# Variants of a nanobody against methylated-DNA--protein-cysteine methyltransferase

The target is methylated-DNA--protein-cysteine methyltransferase from Pseudomonadota.

Target sequence: MKDSNELHRQILEVIALIPYGKVATYGQIAKLAGIPKHARLVGYVLKHLDQESSIPWHRVINSQGKISVIRINEKGENIQKQLLADEGIYVLNNKINLKVFSWIP

Starting nanobody, numbered sequentially along the chain: QVQLVESGGGLVQAGGSLRLSCAASGFTFSYALMAWFRRAPGKEREFVAYIYLRIGHTEYTDSVKGRFTISRDHAKNTVSLQMNSLRPEDTAVYYCAKEDVTNNNLRTYWGQGTRVTVSA

Folding the sequences together gives this model.
Amino acid sequence: MKDSNELHRQILEVIALIPYGKVATYGQIAKLAGIPKHARLVGYVLKHLDQESSIPWHRVINSQGKISVIRINEKGENIQKQLLADEGIYVLNNKINLKVFSWIP
Amino acid sequence: QVQLVESGGGLVQAGGSLRLSCAASGFTFSYALMAWFRRAPGKEREFVAYIYLRIGHTEYTDSVKGRFTISRDHAKNTVSLQMNSLRPEDTAVYYCAKEDVTNNNLRTYWGQGTRVTVSA
């Protein structure tokens, strides 16, 4: 792994590509960033990202279509779910319908 | 230090074509996210297309898909937008943009714009 700061930046650059109203998986982001076997690094980068960042972190989900439970607001509500709902992306039984909302680059 | 200079705008009849160019300088060629936006009269600036130079990945807003093509000139650090089958609603000032990730946030550098007018 050549330079962790540069790879970190590249992961965020790829996440920024996800269009409004679409989602991508951690593995898809890793593939586009040139590190297809390192999807866990995508998760690490997002875990350490400020939730107020202009990077659209909320558009990244796991391969099962599930959202992260890490970012919860003061009322105990999932922040990612709220941001996705603002874009018209519906969560059904804790899952997003990837056939409808998956970004296909 | 980032400089983006658009060219190629003009007046064209509906159904016609134009090719916009963006000459880019002041940054390393091997990155980043380059884009075209446009601002129609009385409207806010809207996304048109991007290209992620590292891997050549492209995306387009729905209204231009199949008509516009964003590309790079591998020799000249230049990004182009080929606009075919132009419609009057494509009339706008077109801006070249470079989008950077800085401090875990997006920052956008803008060119000055080039005017495209599509007459009926």

All structures and binding effects here are model predictions, and experiments might show something different.

## Y50K

The mutation Y50K, in CDR2, is predicted to be deleterious relative to the starting design, which serves as the template. Tyr50 rests against target Leu17 and hydrogen-bonds to its backbone. With lysine, the nanobody cannot be placed reliably, perhaps because a flexible, charged chain is a poor cover for leucine.

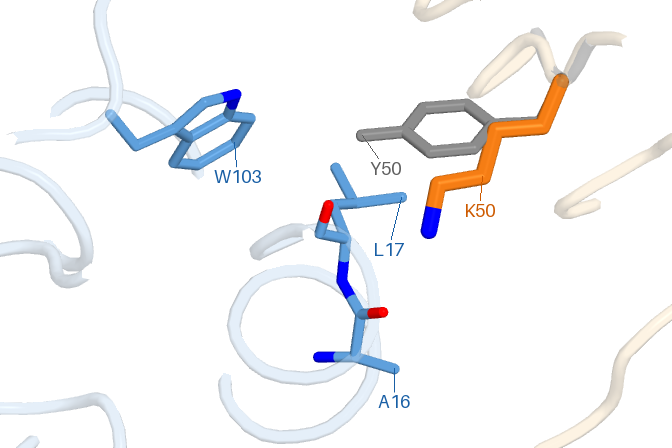
Y50K laid onto the template's pose near target Ala16, Leu17 and Trp103, with the old side chain gray, the new one orange and target residues blue. In every panel, a dashed line is a polar contact in that particular model; only those that persist from model to model count as bonds in the text.

## Y52L

The Y52L candidate scores below the template. Tyr52, also in CDR2, hydrogen-bonds to target Glu13 and lies against the helix bearing Glu13, Val14 and Leu17. Leucine offers neither ring nor hydroxyl, which may explain why no dependable binding mode emerges.

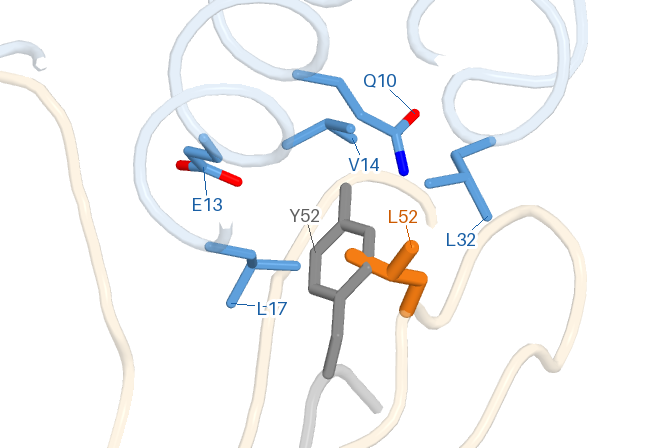
Y52L beside target Glu13, Val14, Leu17 and Leu32.

## N104D

In CDR3, N104D is predicted to be damaging. Asn104 hydrogen-bonds to target His8, touches Leu12 and Leu49, and bonds through its backbone to Ser53. Aspartate leaves the pose uncertain. Although similar in shape, it cannot donate a side-chain hydrogen bond, and its charge probably sits poorly beside the leucines.

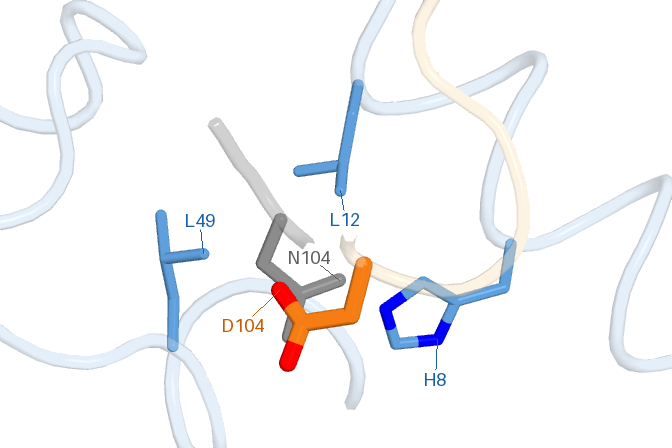
N104D laid onto the template's pose, with target His8, Leu12 and Leu49.

## Y31T

With Y31T, the candidate scores far above the template and replaces it. Neither tyrosine nor threonine at this CDR1 position holds a steady contact with the target, so contacts do not explain the gain. An effect on loop conformation is one possibility.

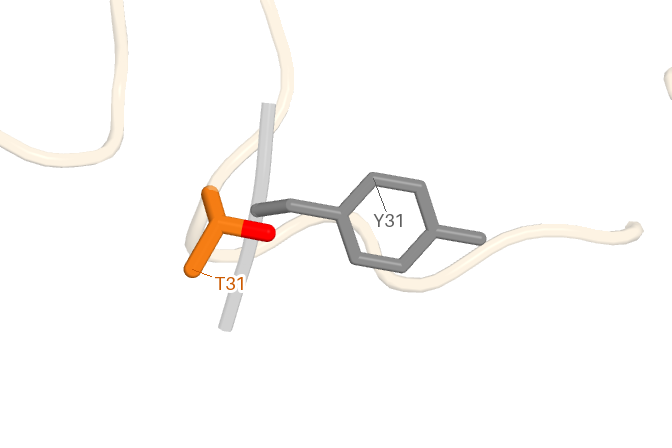
Y31T, with no target residue close enough to be drawn.

## D100E

D100E is predicted to be beneficial and joins Y31T in the template. The mutation lengthens a CDR3 side chain while preserving its charge. Neither version consistently reaches the target, and neighboring Val101 loses contact with target Ile55, leaving the benefit unexplained.

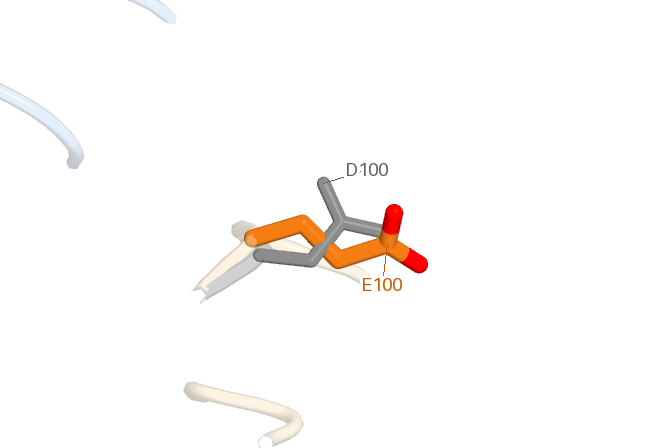
D100E, with no target residue near enough to show.

## L106H

The modelled interface deteriorates sharply with L106H. In CDR3, Leu106 nestles against target Ala16, Ser54 and Ile55, and its backbone hydrogen-bonds to Ser54. Histidine yields no reliable complex, suggesting that a polar ring suits this largely nonpolar site poorly.

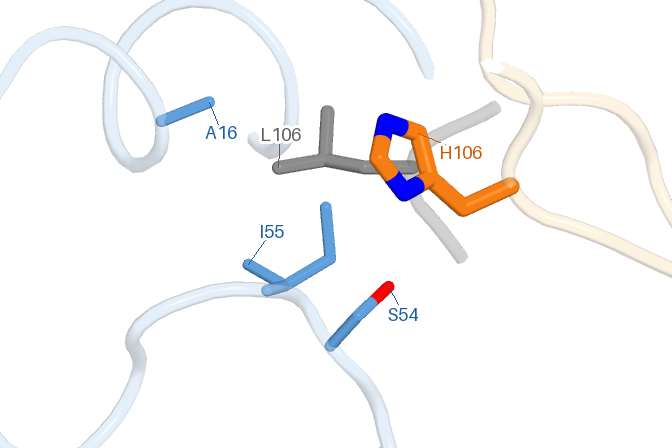
L106H laid onto the template's pose, with target Ala16, Ser54 and Ile55.

## V101R

V101R is predicted to be strongly deleterious. Val101, in CDR3, sits against the target helix at Arg9, Leu12 and Glu13. The candidate has no well-defined placement, plausibly because arginine crowds the helix and brings positive charge near target Arg9.

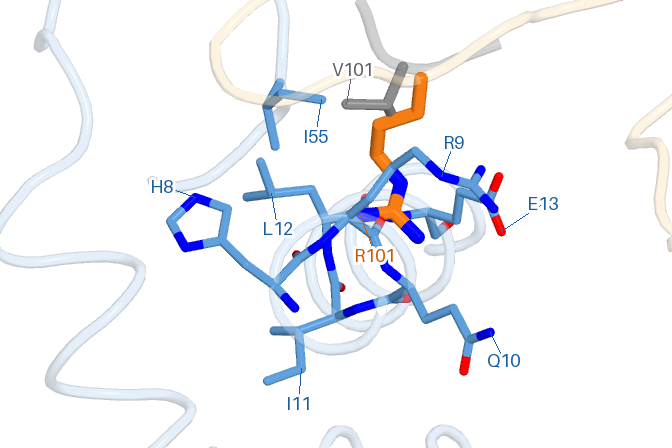
V101R laid onto the template's pose, with target Arg9, Leu12 and Glu13.

## Y52D

The Y52D candidate scores far below the template, and its binding geometry is unresolved. Aspartate removes the ring that covers target Glu13 and Leu17. It also replaces a hydrogen-bond donor with a negative charge likely to repel Glu13.

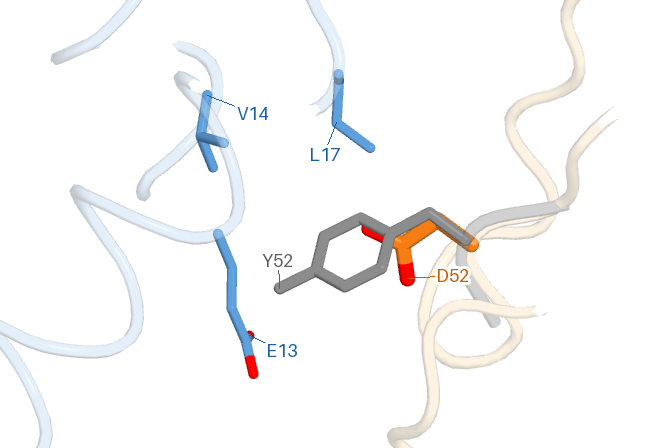
Y52D laid onto the template's pose, with target Glu13, Val14 and Leu17.

## N105H

N105H is predicted to be highly damaging. Asn105 ties CDR3 to a target loop through hydrogen bonds to Ser53 and to the side chain and backbone of Ser54. No trustworthy pose is found with histidine, whose larger ring probably cannot reproduce the amide's bonding geometry.

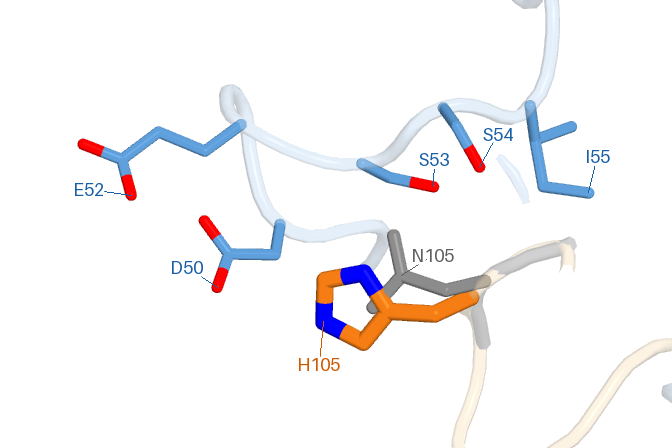
N105H beside target Glu52, Ser53, Ser54 and Ile55.

## H57L

The modelled interface improves with H57L, and this CDR2 mutation is carried forward. Like histidine, leucine lies against target Trp103 and Pro105, and its nonpolar side chain may match those rings better. Elsewhere, nanobody Ile55 regains contact with target Leu32, while nanobody Glu59 stops packing against target Trp103 and nanobody Asn105 loses its hydrogen bond to target Ser53.

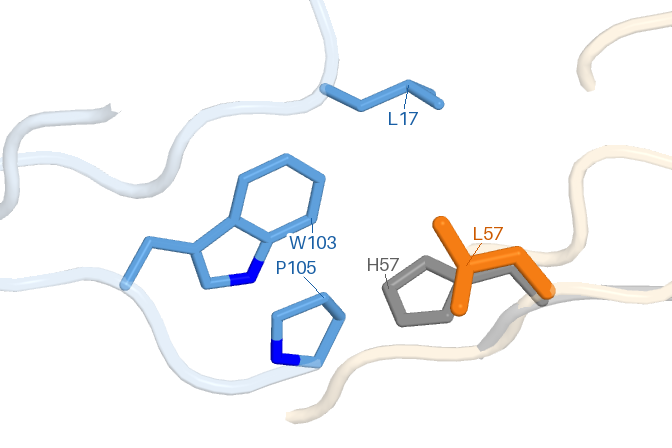
H57L beside target Leu17, Trp103 and Pro105.

## Y50L

Y50L scores below the updated template. Leucine still touches target Leu17 but cannot hydrogen-bond to its backbone as tyrosine does. Nanobody Leu57 gains contacts with target Leu17 and Leu32, and nanobody Glu59 again leans on target Trp103, but these apparently do not compensate.

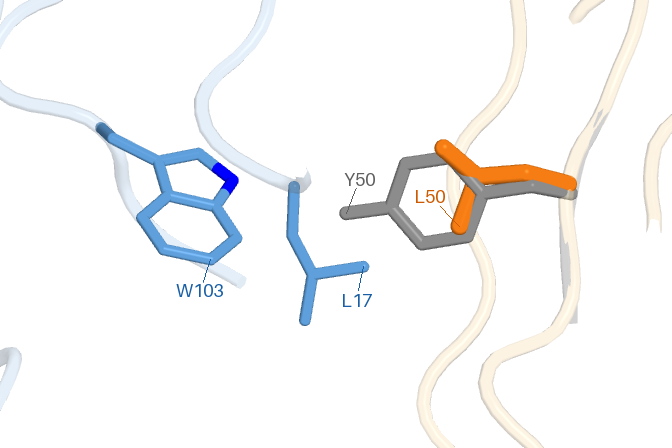
Y50L beside target Leu17 and Trp103.

## Y52M

A strongly deleterious effect is predicted for Y52M, and the nanobody's position becomes uncertain. Methionine could supply nonpolar surface to target Leu17, but it lacks tyrosine's rigid, flat face and cannot donate a hydrogen bond to target Glu13. Hydrophobic bulk alone seems insufficient.

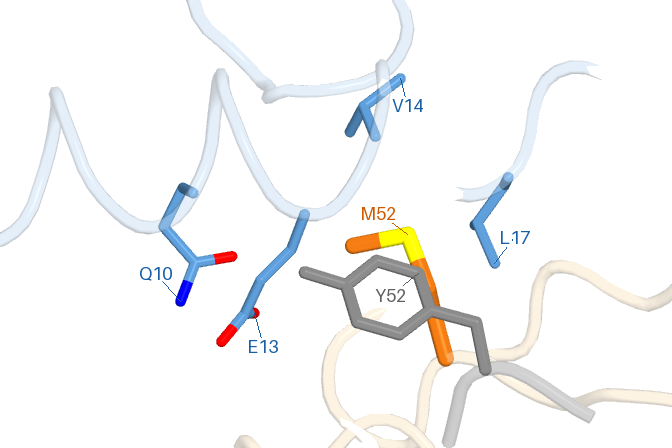
Y52M beside target Gln10, Glu13, Val14 and Leu17.

## Y50F

With Y50F, the modelled interface deteriorates. Phenylalanine lacks only tyrosine's hydroxyl, so contact with target Leu17 survives while the bond to its backbone disappears. No other contact changes, which points to this hydrogen bond as tyrosine's advantage, in agreement with Y50L.

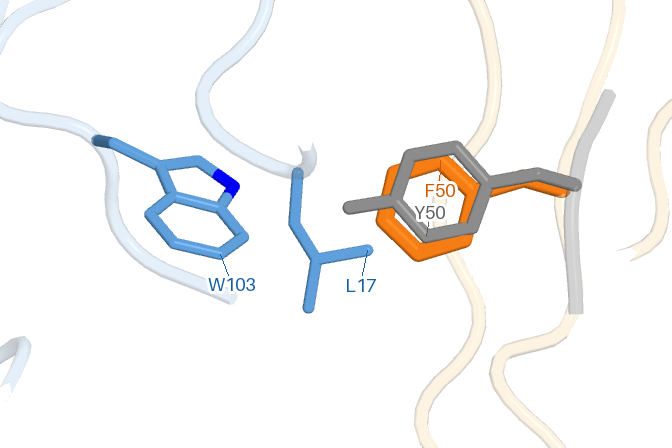
Y50F beside target Leu17 and Trp103.

## Y52G

The Y52G candidate scores far below the template and has no convincing docked arrangement. Glycine removes the whole side chain that meets target Glu13 and Leu17, probably leaving a gap and perhaps loosening CDR2.

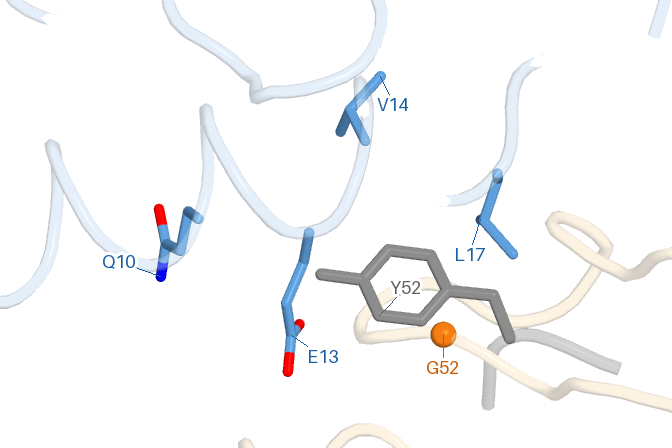
Y52G beside target Gln10, Glu13, Val14 and Leu17.

## Y52N

Y52N is predicted to be severely damaging. Asparagine gives up tyrosine's contacts with target Glu13 and Leu17, bonding instead to the backbone of target Leu32 in a shifted pose. The backbone of nanobody Thr31 now hydrogen-bonds to target Gln10, and nanobody Leu33 moves from target Leu17 to Glu13 and Val14.

Meanwhile, nanobody Tyr50 loses its bond to the target Leu17 backbone, and nanobody Arg54 loses its salt bridge with target Glu6. Tyr52 therefore appears to help hold its neighbors in register.

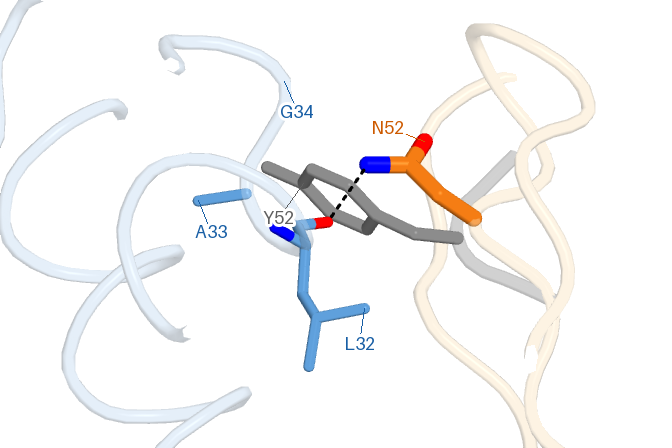
Y52N, with the template laid onto the new pose, near target Leu32, Ala33 and Gly34.

## T108I

T108I scores below the template. Neither side chain at this CDR3 position engages the target steadily, and nanobody Asn105 even recovers its hydrogen bond to target Ser53. The contacts do not account for the decline.

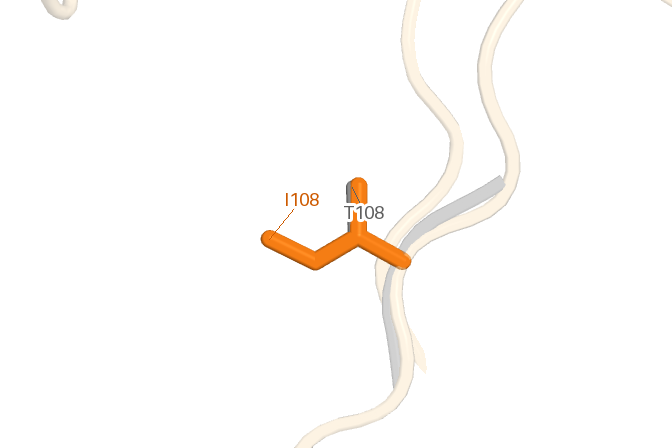
T108I, with no target residue within drawing range.

## L106F

The modelled interface deteriorates greatly with L106F. Phenylalanine still meets target Ala16 and Ile55, but its backbone no longer bonds to Ser54. Nanobody Val101 also parts from target Arg9, and nanobody Asn104 from target Leu12, suggesting that the ring pushes CDR3 out of position.

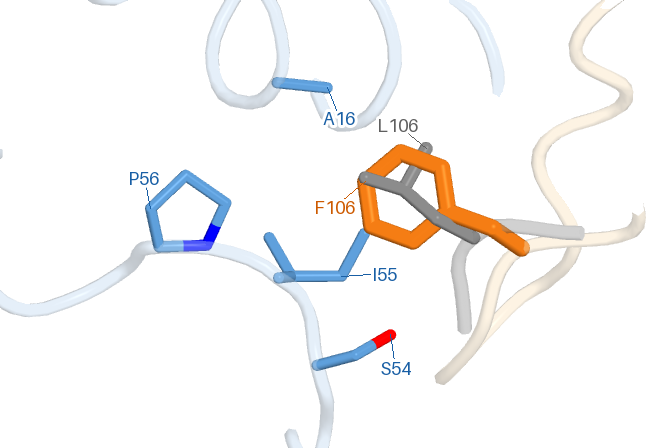
L106F beside target Ala16, Ser54, Ile55 and Pro56.

## L106Y

L106Y is predicted to be highly deleterious. Leucine fits against target Ala16 and Ile55 with its backbone bonded to Ser54, whereas tyrosine gives no settled pose. Since histidine and phenylalanine also fare badly, ring shape and bulk are a likelier common cause than polarity.

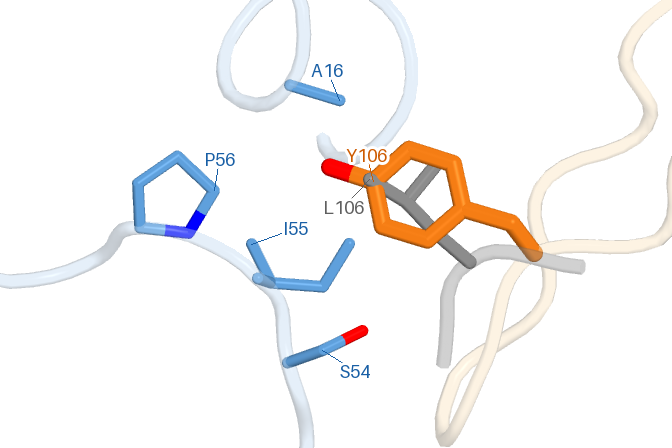
L106Y beside target Ala16, Ser54, Ile55 and Pro56.

## Y52F

The Y52F candidate scores below the template. The ring stays against target Glu13 and Leu17, but the hydrogen bond to Glu13 is gone. Also lost are the salt bridge from nanobody Arg54 to target Glu6, the contact of nanobody Ile55 with target Leu32, and the bond from nanobody Asn104 to target His8. The penalty is smaller than for methionine, glycine or asparagine on the same template, suggesting that ring and hydroxyl both contribute.

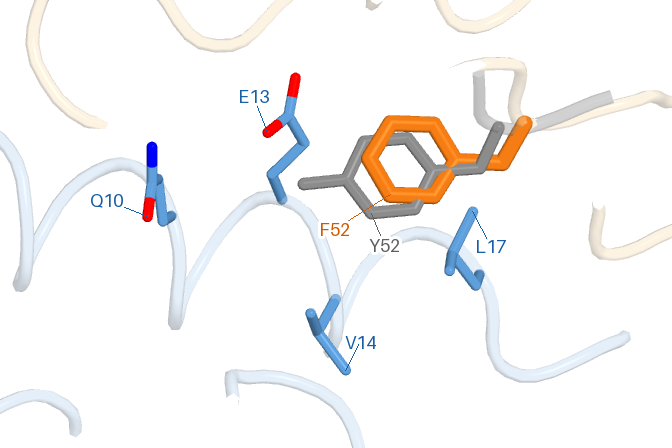
Y52F beside target Gln10, Glu13, Val14 and Leu17.

## Y31T+D100E+H57L

The best design of the series carries Y31T+D100E+H57L. It scores far above the starting nanobody, and its interface is modelled with confidence.

Final sequence: QVQLVESGGGLVQAGGSLRLSCAASGFTFSTALMAWFRRAPGKEREFVAYIYLRIGLTEYTDSVKGRFTISRDHAKNTVSLQMNSLRPEDTAVYYCAKEEVTNNNLRTYWGQGTRVTVSA

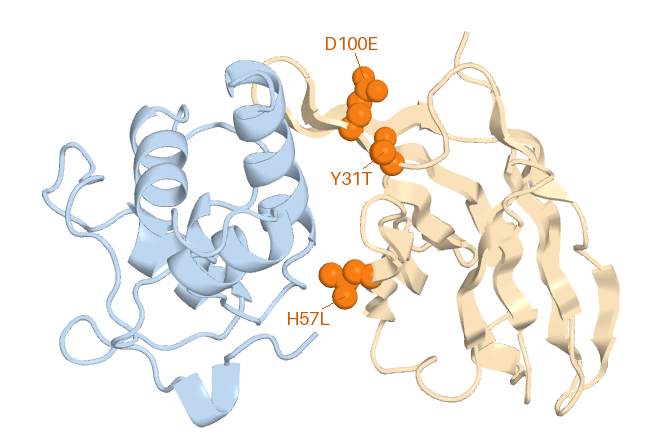
The whole final complex, with the target pale blue, the nanobody pale orange and the side chains of Y31T+D100E+H57L as orange spheres.

The predictions favor a binder with tyrosines at positions 50 and 52, their rings covering target Leu17 and their hydroxyls bonding to the Leu17 backbone and Glu13, respectively. Leucine is preferred to histidine at position 57, against target Trp103 and Pro105. In the final model, nanobody Arg54 forms salt bridges with target Glu6 and Glu13 despite lying near Arg9, nanobody Leu33 and Ile55 meet target Leu17 and Leu32, and nanobody Glu59 touches target Pro19 and hydrogen-bonds to Trp103. Alternatives at these supporting positions remain untested.

In CDR3, the predictions favor compact, nonpolar Val101 against the target helix, the neutral amides of Asn104 and Asn105 for hydrogen bonds to target His8 and Ser54, and aliphatic Leu106 against target Ala16 and Ile55. Away from direct contact, they prefer Thr31, Glu100 and Thr108 in the nanobody. They disfavor removing either tyrosine hydroxyl, placing rings at 105 or 106, and introducing the charged residues tried at 50, 52, 101 and 104.